# A minibinder against a Bradyrhizobium DUF2188 protein

The target is a DUF2188 domain-containing protein from Bradyrhizobium, and the sequence used may be just one domain of it. The site combines a helical face, the edge of a sheet and neighbouring loops.

Target sequence: MPDHTDADGYSKVGPGPMVAIRLKWTVHRGDDSQYYVHETIGEQSAPVISGPMTSEAAVQFVDAHEEEAHRRFELLRSEIAGRSSLADYERKGEA

The binder has 93 residues and meets this site with two helices and a strand.

Starting design: SEAEEFRRQAELAAEIVRERISKLSSKEDLDEAVMLAGVVIEELFKKFGIEVDKGELRVKRRNGRLIMRLKAKRSRDGSLVEIARVERPLSPN

All structures and binding effects here are computed, not measured. Each mutant is built from the working design, the best so far, and compared with it.

## Helix 2 and its flanks

When I41L, K47Y and R62Q are applied, binding is predicted to weaken. Beforehand, binder Ile41 rests on target Pro17, binder Lys47 grazes the target's Ser84 to Leu86, and binder Arg62 has no stable partner. The mutant cannot be placed reliably, so no single edit can be blamed.

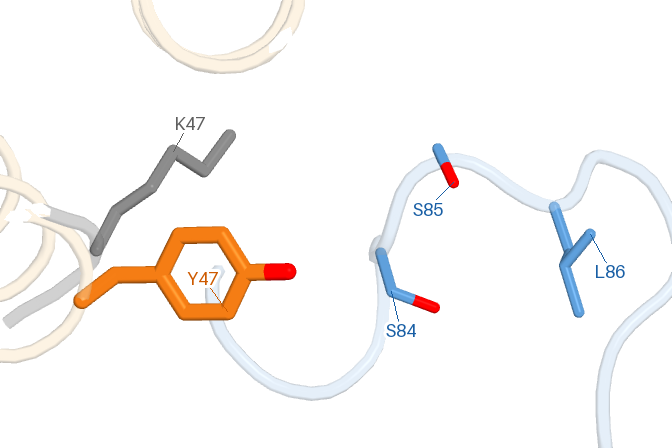
K47Y near target Ser84, Ser85 and Leu86, with the old side chain gray, the new one orange and target residues blue. Throughout, dashed lines are the polar contacts of just the one model drawn; some don't hold up in repeat predictions, and the text doesn't count them.

Under E19P, the modelled interface becomes neither stronger nor weaker. Neither side chain at this helix 1 position holds on to the target, although binder Val59 picks up target Ile41. Proline usually strains a helix, but no cost shows here, and the edit is not kept.

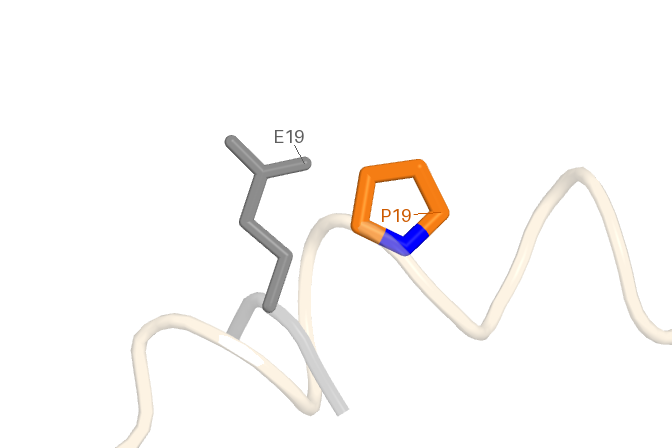
E19P, with the old binder overlaid on the new pose and no target residue near enough to draw.

With M35K, E43S and S75D, predicted binding is severely compromised, and no dependable pose emerges. Binder Met35 had lain against target Ala69, Arg72 and Phe73, and binder Glu43 against target Ile80, while loop residue Ser75 was free. A lysine in that largely nonpolar patch, beside an arginine, is a plausible culprit, though it is not tested alone.

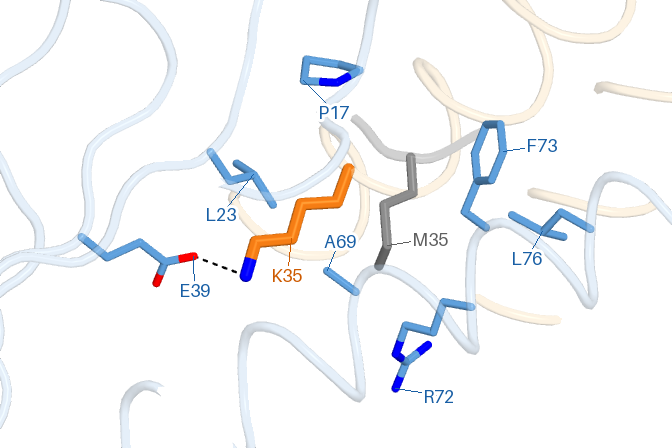
M35K among target residues including Ala69, Arg72, Phe73 and Leu76.

## Around the target's loops and sheet

The L57M mutant probably binds about as strongly as the working design. Leucine on this binder strand touches target Ile21, and methionine keeps that contact while reaching Ala20. Either hydrophobic side chain seems to serve, and leucine stays.

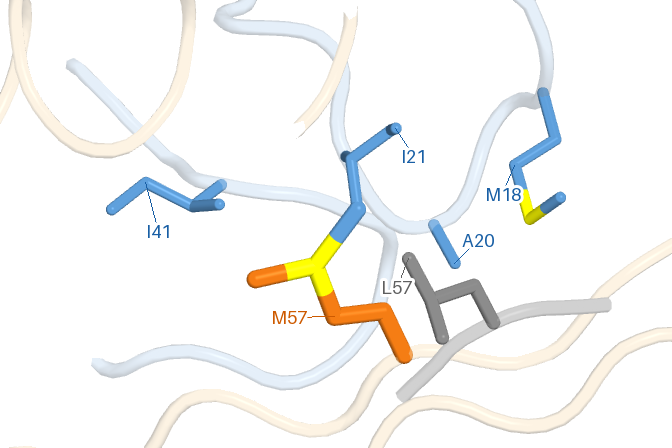
L57M beside target Met18, Ala20, Ile21 and Ile41.

When V34F, G38I and L44Y go into helix 2, the grip on the target should weaken. Binder Val34 had fitted against target Ile21 and Ile41, Gly38 had skimmed target Pro17, Ile21 and Phe73, and Leu44 had met target Leu86. All the replacements are larger, so crowding may be why the pose becomes uncertain.

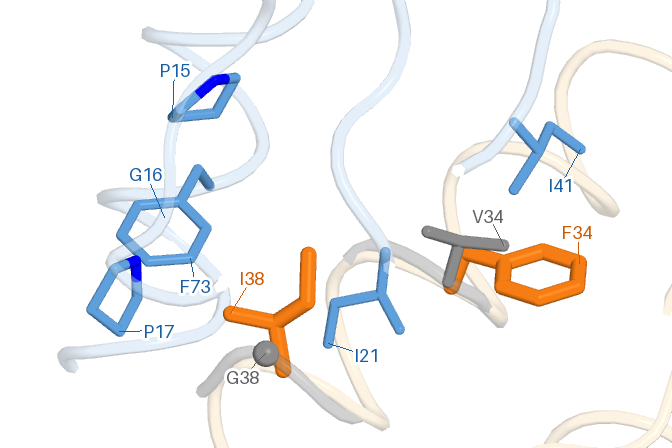
G38I and V34F facing target Pro17, Ile21, Ile41 and Phe73.

Under R62L, predicted binding is essentially unchanged. Unlike the arginine, the leucine reaches target Ala46. Elsewhere, binder Ile16 gains target Arg83 and binder Lys47 hydrogen-bonds to target Ser84, but binder Leu30 lets go of target Ile41. The exchange brings no net benefit and is dropped.

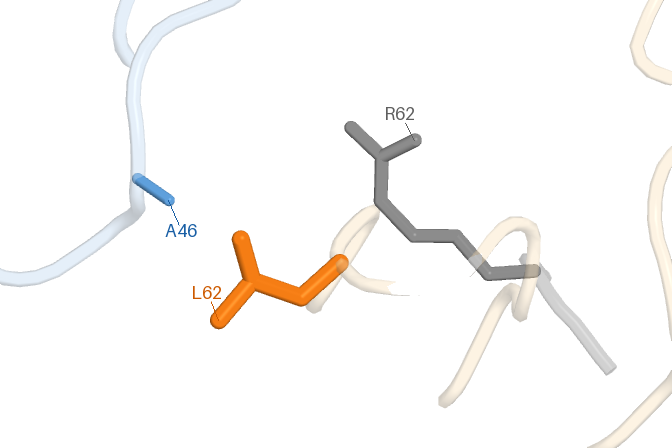
R62L near target Ala46, with the old binder overlaid on the new pose.

If E19D, D31F and K47D were made, binding would probably suffer. Binder Glu19 has no firm partner and Lys47 is peripheral, whereas Asp31 lies on target Leu23, close to the like charge of target Glu39. Phenylalanine might seem a better match, but this combination yields no trustworthy pose.

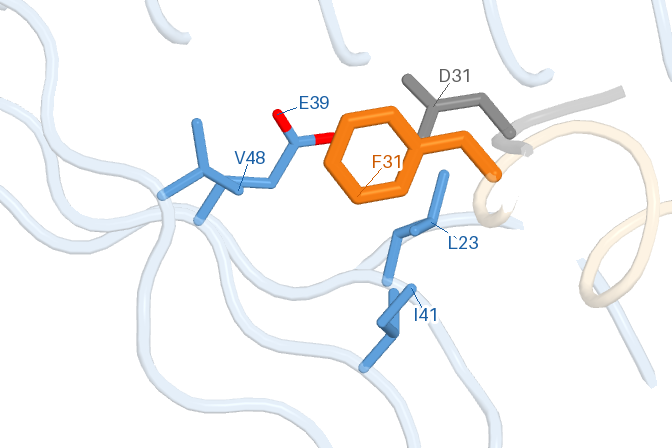
D31F beside target Leu23, Glu39, Ile41 and Val48.

## Helix 1 at the far end of the target helix

The L12M mutant probably binds much as before. Binder leucine and methionine both touch only target Ala87, so the more flexible chain apparently adds nothing, and it is not adopted.

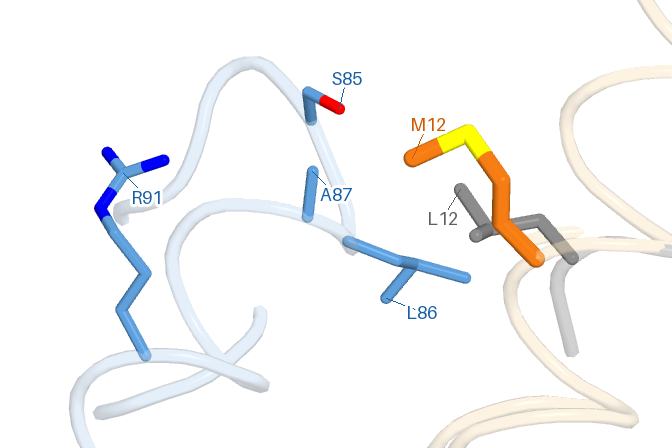
L12M near target Ser85, Leu86, Ala87 and Arg91.

When L12F is applied, binding is predicted to strengthen. The ring keeps target Ala87 and extends to Ser84, and the pose shifts: binder Ile16 now meets target Ile80, Val34 meets target Leu23, and Leu57 meets target Met18. A broad, rigid side chain may seat the binder better than leucine or methionine can. This mutant becomes the working design.

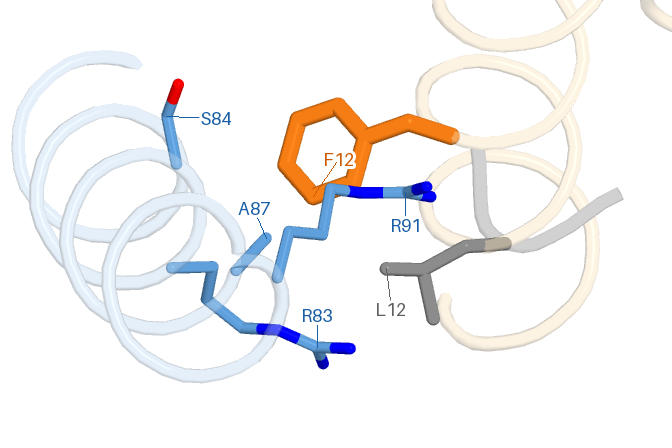
L12F against target Arg83, Ser84, Ala87 and Arg91, with the old binder overlaid on the new pose.

## Salt bridges and the central packing

Under E19R, G38A and V59L, the predicted interface becomes much weaker, with no credible pose. In the working design, binder Glu19 now pairs with target Arg83, so arginine would turn attraction into repulsion. Alanine also adds bulk where binder Gly38 approaches target Pro17, Ile21 and Phe73, and leucine enlarges binder Val59 at the edge of target Ile41. Any of these could contribute.

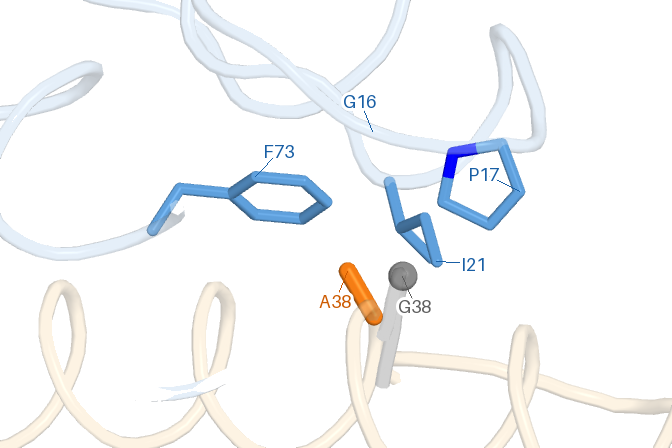
G38A facing target Gly16, Pro17, Ile21 and Phe73.

If R20P, D29S and E42M were made, binding would probably be badly compromised. Binder Arg20 forms a salt bridge with target Glu79, and binder Glu42 forms one with target Arg77 while leaning on Pro17 and Phe73. Binder Asp29 has no lasting contact. Losing these charge pairs and putting proline in a helix could each explain why the complex is no longer well defined.

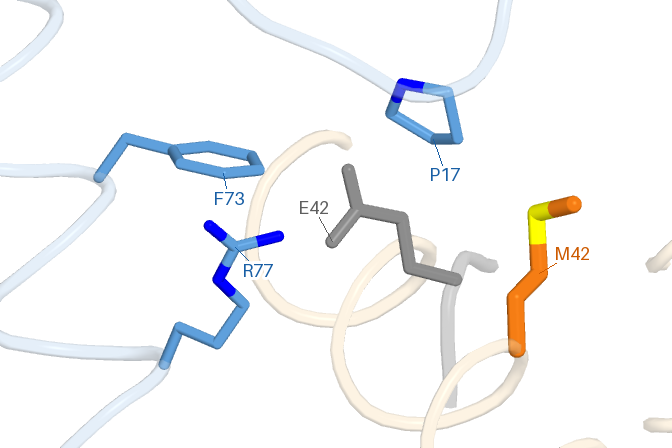
E42M near target Pro17, Phe73 and Arg77.

The mutant carrying E19D, V34A and L36I probably binds far less strongly, and its placement is unresolved. Aspartate shortens the binder's reach toward target Arg83, alanine withdraws bulk from target Ile21, Leu23 and Ile41, and isoleucine reshapes the side chain facing target Leu76. Even conservative edits seem costly when combined at contact positions.

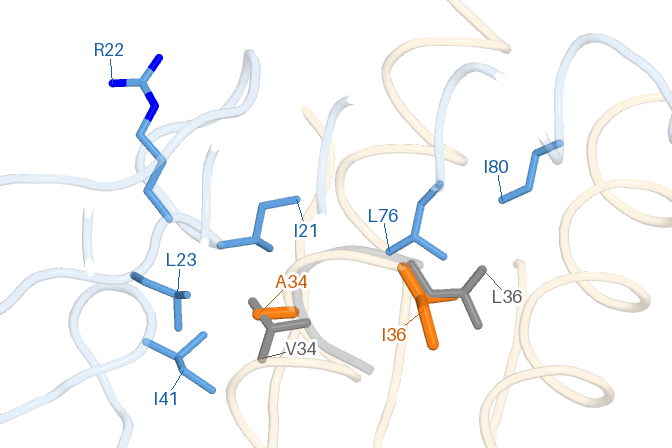
V34A and L36I by target Ile21, Leu23, Ile41, Leu76 and Ile80.

When R20K, K60E and K71V are applied, predicted binding weakens. Binder Lys20 preserves the salt bridge to target Glu79, position 60 loses a glancing touch on target Ile41, and position 71 stays out of contact. Binder Leu36 gains target Ile80, but Ile16 loses it and Leu57 leaves target Met18. Keeping the charge pair is evidently not enough in this combination.

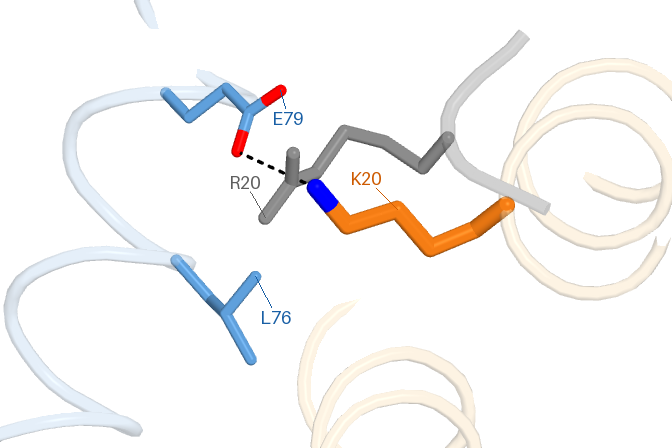
R20K beside target Leu76 and Glu79.

## Helix 2 between the target's sheet and helix

Under D31T alone, the modelled interface becomes far weaker. Removing the binder's negative charge next to target Glu39 looks sensible, yet the mutant has no reliable pose. Aspartate's contacts with target Leu23 and Glu39 do not explain its value.

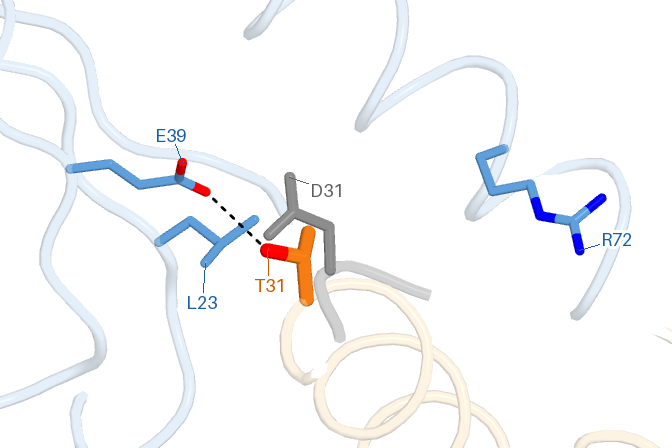
D31T near target Leu23, Glu39 and Arg72.

With M35L, F45M and E56N, predicted binding is greatly improved. Binder Leu35 keeps target Ala69, Arg72 and Phe73 and adds Pro15. Binder Phe45 has no steady contact in the working design, whereas Met45 settles on target Pro17 and Met18. Loop position 56 stays free with either side chain.

Elsewhere, binder Phe12 gains target Arg83 and Arg20 gains target Leu76, although binder Glu5 nears the like charge of target Asp88. Better nonpolar packing against the proline-rich loop is a reasonable explanation, but no edit is isolated. The whole set passes into the working design.

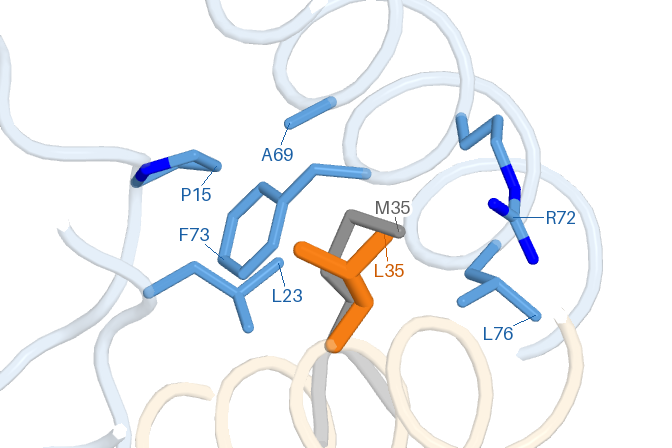
M35L among target Pro15, Leu23, Ala69, Arg72, Phe73 and Leu76.

On this background, the D31T mutant probably binds much less strongly. Here there is a pose to inspect, and threonine still touches target Leu23. However, binder Arg20 loses target Leu76, Val34 loses target Arg22, and Met45 loses target Pro17. Aspartate may help set the binder's overall seating, despite the nearby like charge.

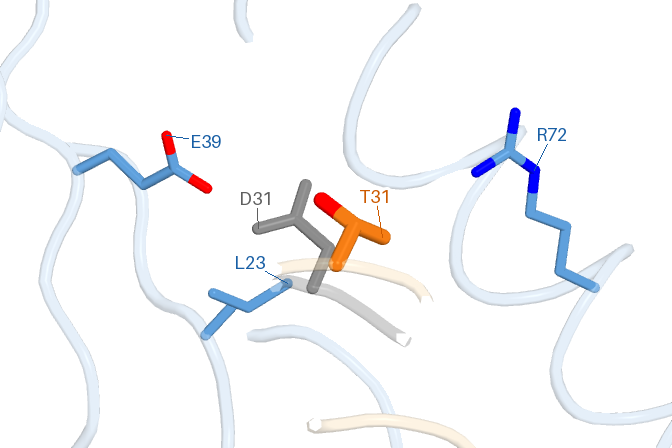
D31T on the updated binder, near target Leu23, Glu39 and Arg72.

## The rim of the interface

When A3S, F48A and G55A are applied, binding should weaken. Binder positions 3 and 48 have no steady target contact before or after, while Ala55 newly reaches target Met18 and Ile21. Binder Glu43 gains target Ile80 and a hydrogen bond to Ser84, and Glu5 leaves target Asp88, but Leu30 loses target Ile41 and Glu42 loses target Pro17. Those losses may outweigh the gains, or removing Phe48 may unsettle the binder's own fold.

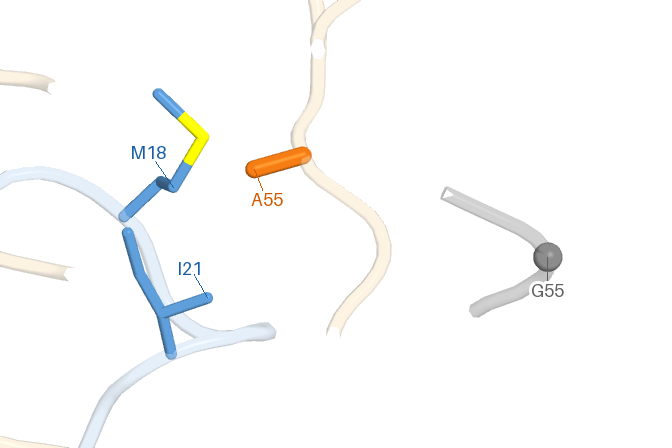
G55A beside target Met18 and Ile21, with the old binder overlaid on the new pose.

Under Q9L, the predicted interface becomes much weaker. Neither glutamine nor leucine at this helix 1 position holds the target. Binder Arg20 loses target Leu76, Glu42 loses target Pro17, and Glu5 moves away from target Asp88. The effect appears indirect, and the contacts hardly account for its size.

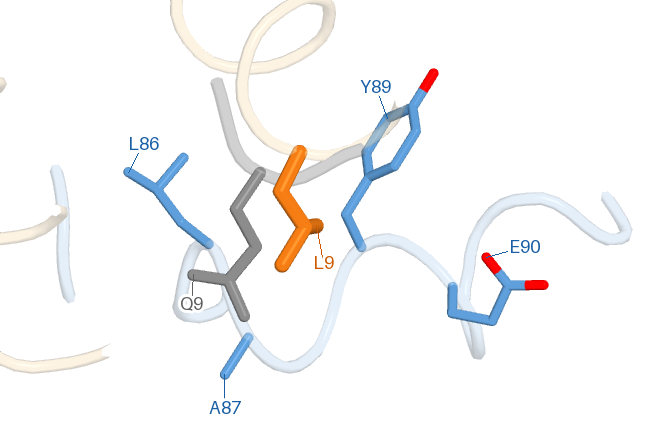
Q9L near target Leu86, Ala87, Tyr89 and Glu90.

## The interface as a whole

The best design carries L12F, M35L, F45M and E56N. It is predicted to bind far better than the start, with a confidently modelled interface.

Final design: SEAEEFRRQAEFAAEIVRERISKLSSKEDLDEAVLLAGVVIEELMKKFGIEVDKGNLRVKRRNGRLIMRLKAKRSRDGSLVEIARVERPLSPN

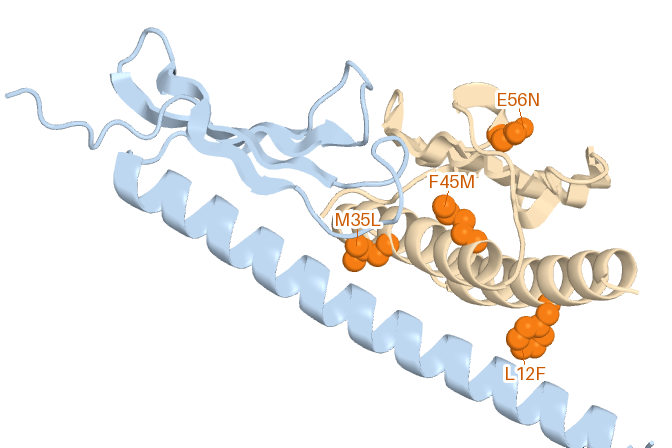
The final complex, with the target pale blue, the binder pale orange and side chains that differ from the start as orange spheres.

The predictions favor a nonpolar ridge along binder helix 2. Val34 covers target Ile21, Leu23 and Ile41, Leu35 and Val39 flank target Phe73, and Ile41 and Met45 cover target Pro17 and Met18. Binder position 57 accepts leucine or methionine against target Ile21. On helix 1, an aromatic ring at position 12 is preferred against target Arg83, Ser84 and Ala87, with Ile16 alongside on target Ile80.

Around this core, the models pair binder Glu19 with target Arg83, Arg20 with Glu79, Glu32 with Arg72, and Glu42 with Arg77, though the worth of each pair is not isolated. They favor keeping binder Asp31 and Gln9, for which threonine and leucine, respectively, are costly on their own. On weaker evidence from combined edits, they also argue against enlarging Gly38, resizing Val34 or putting a positive charge at position 35.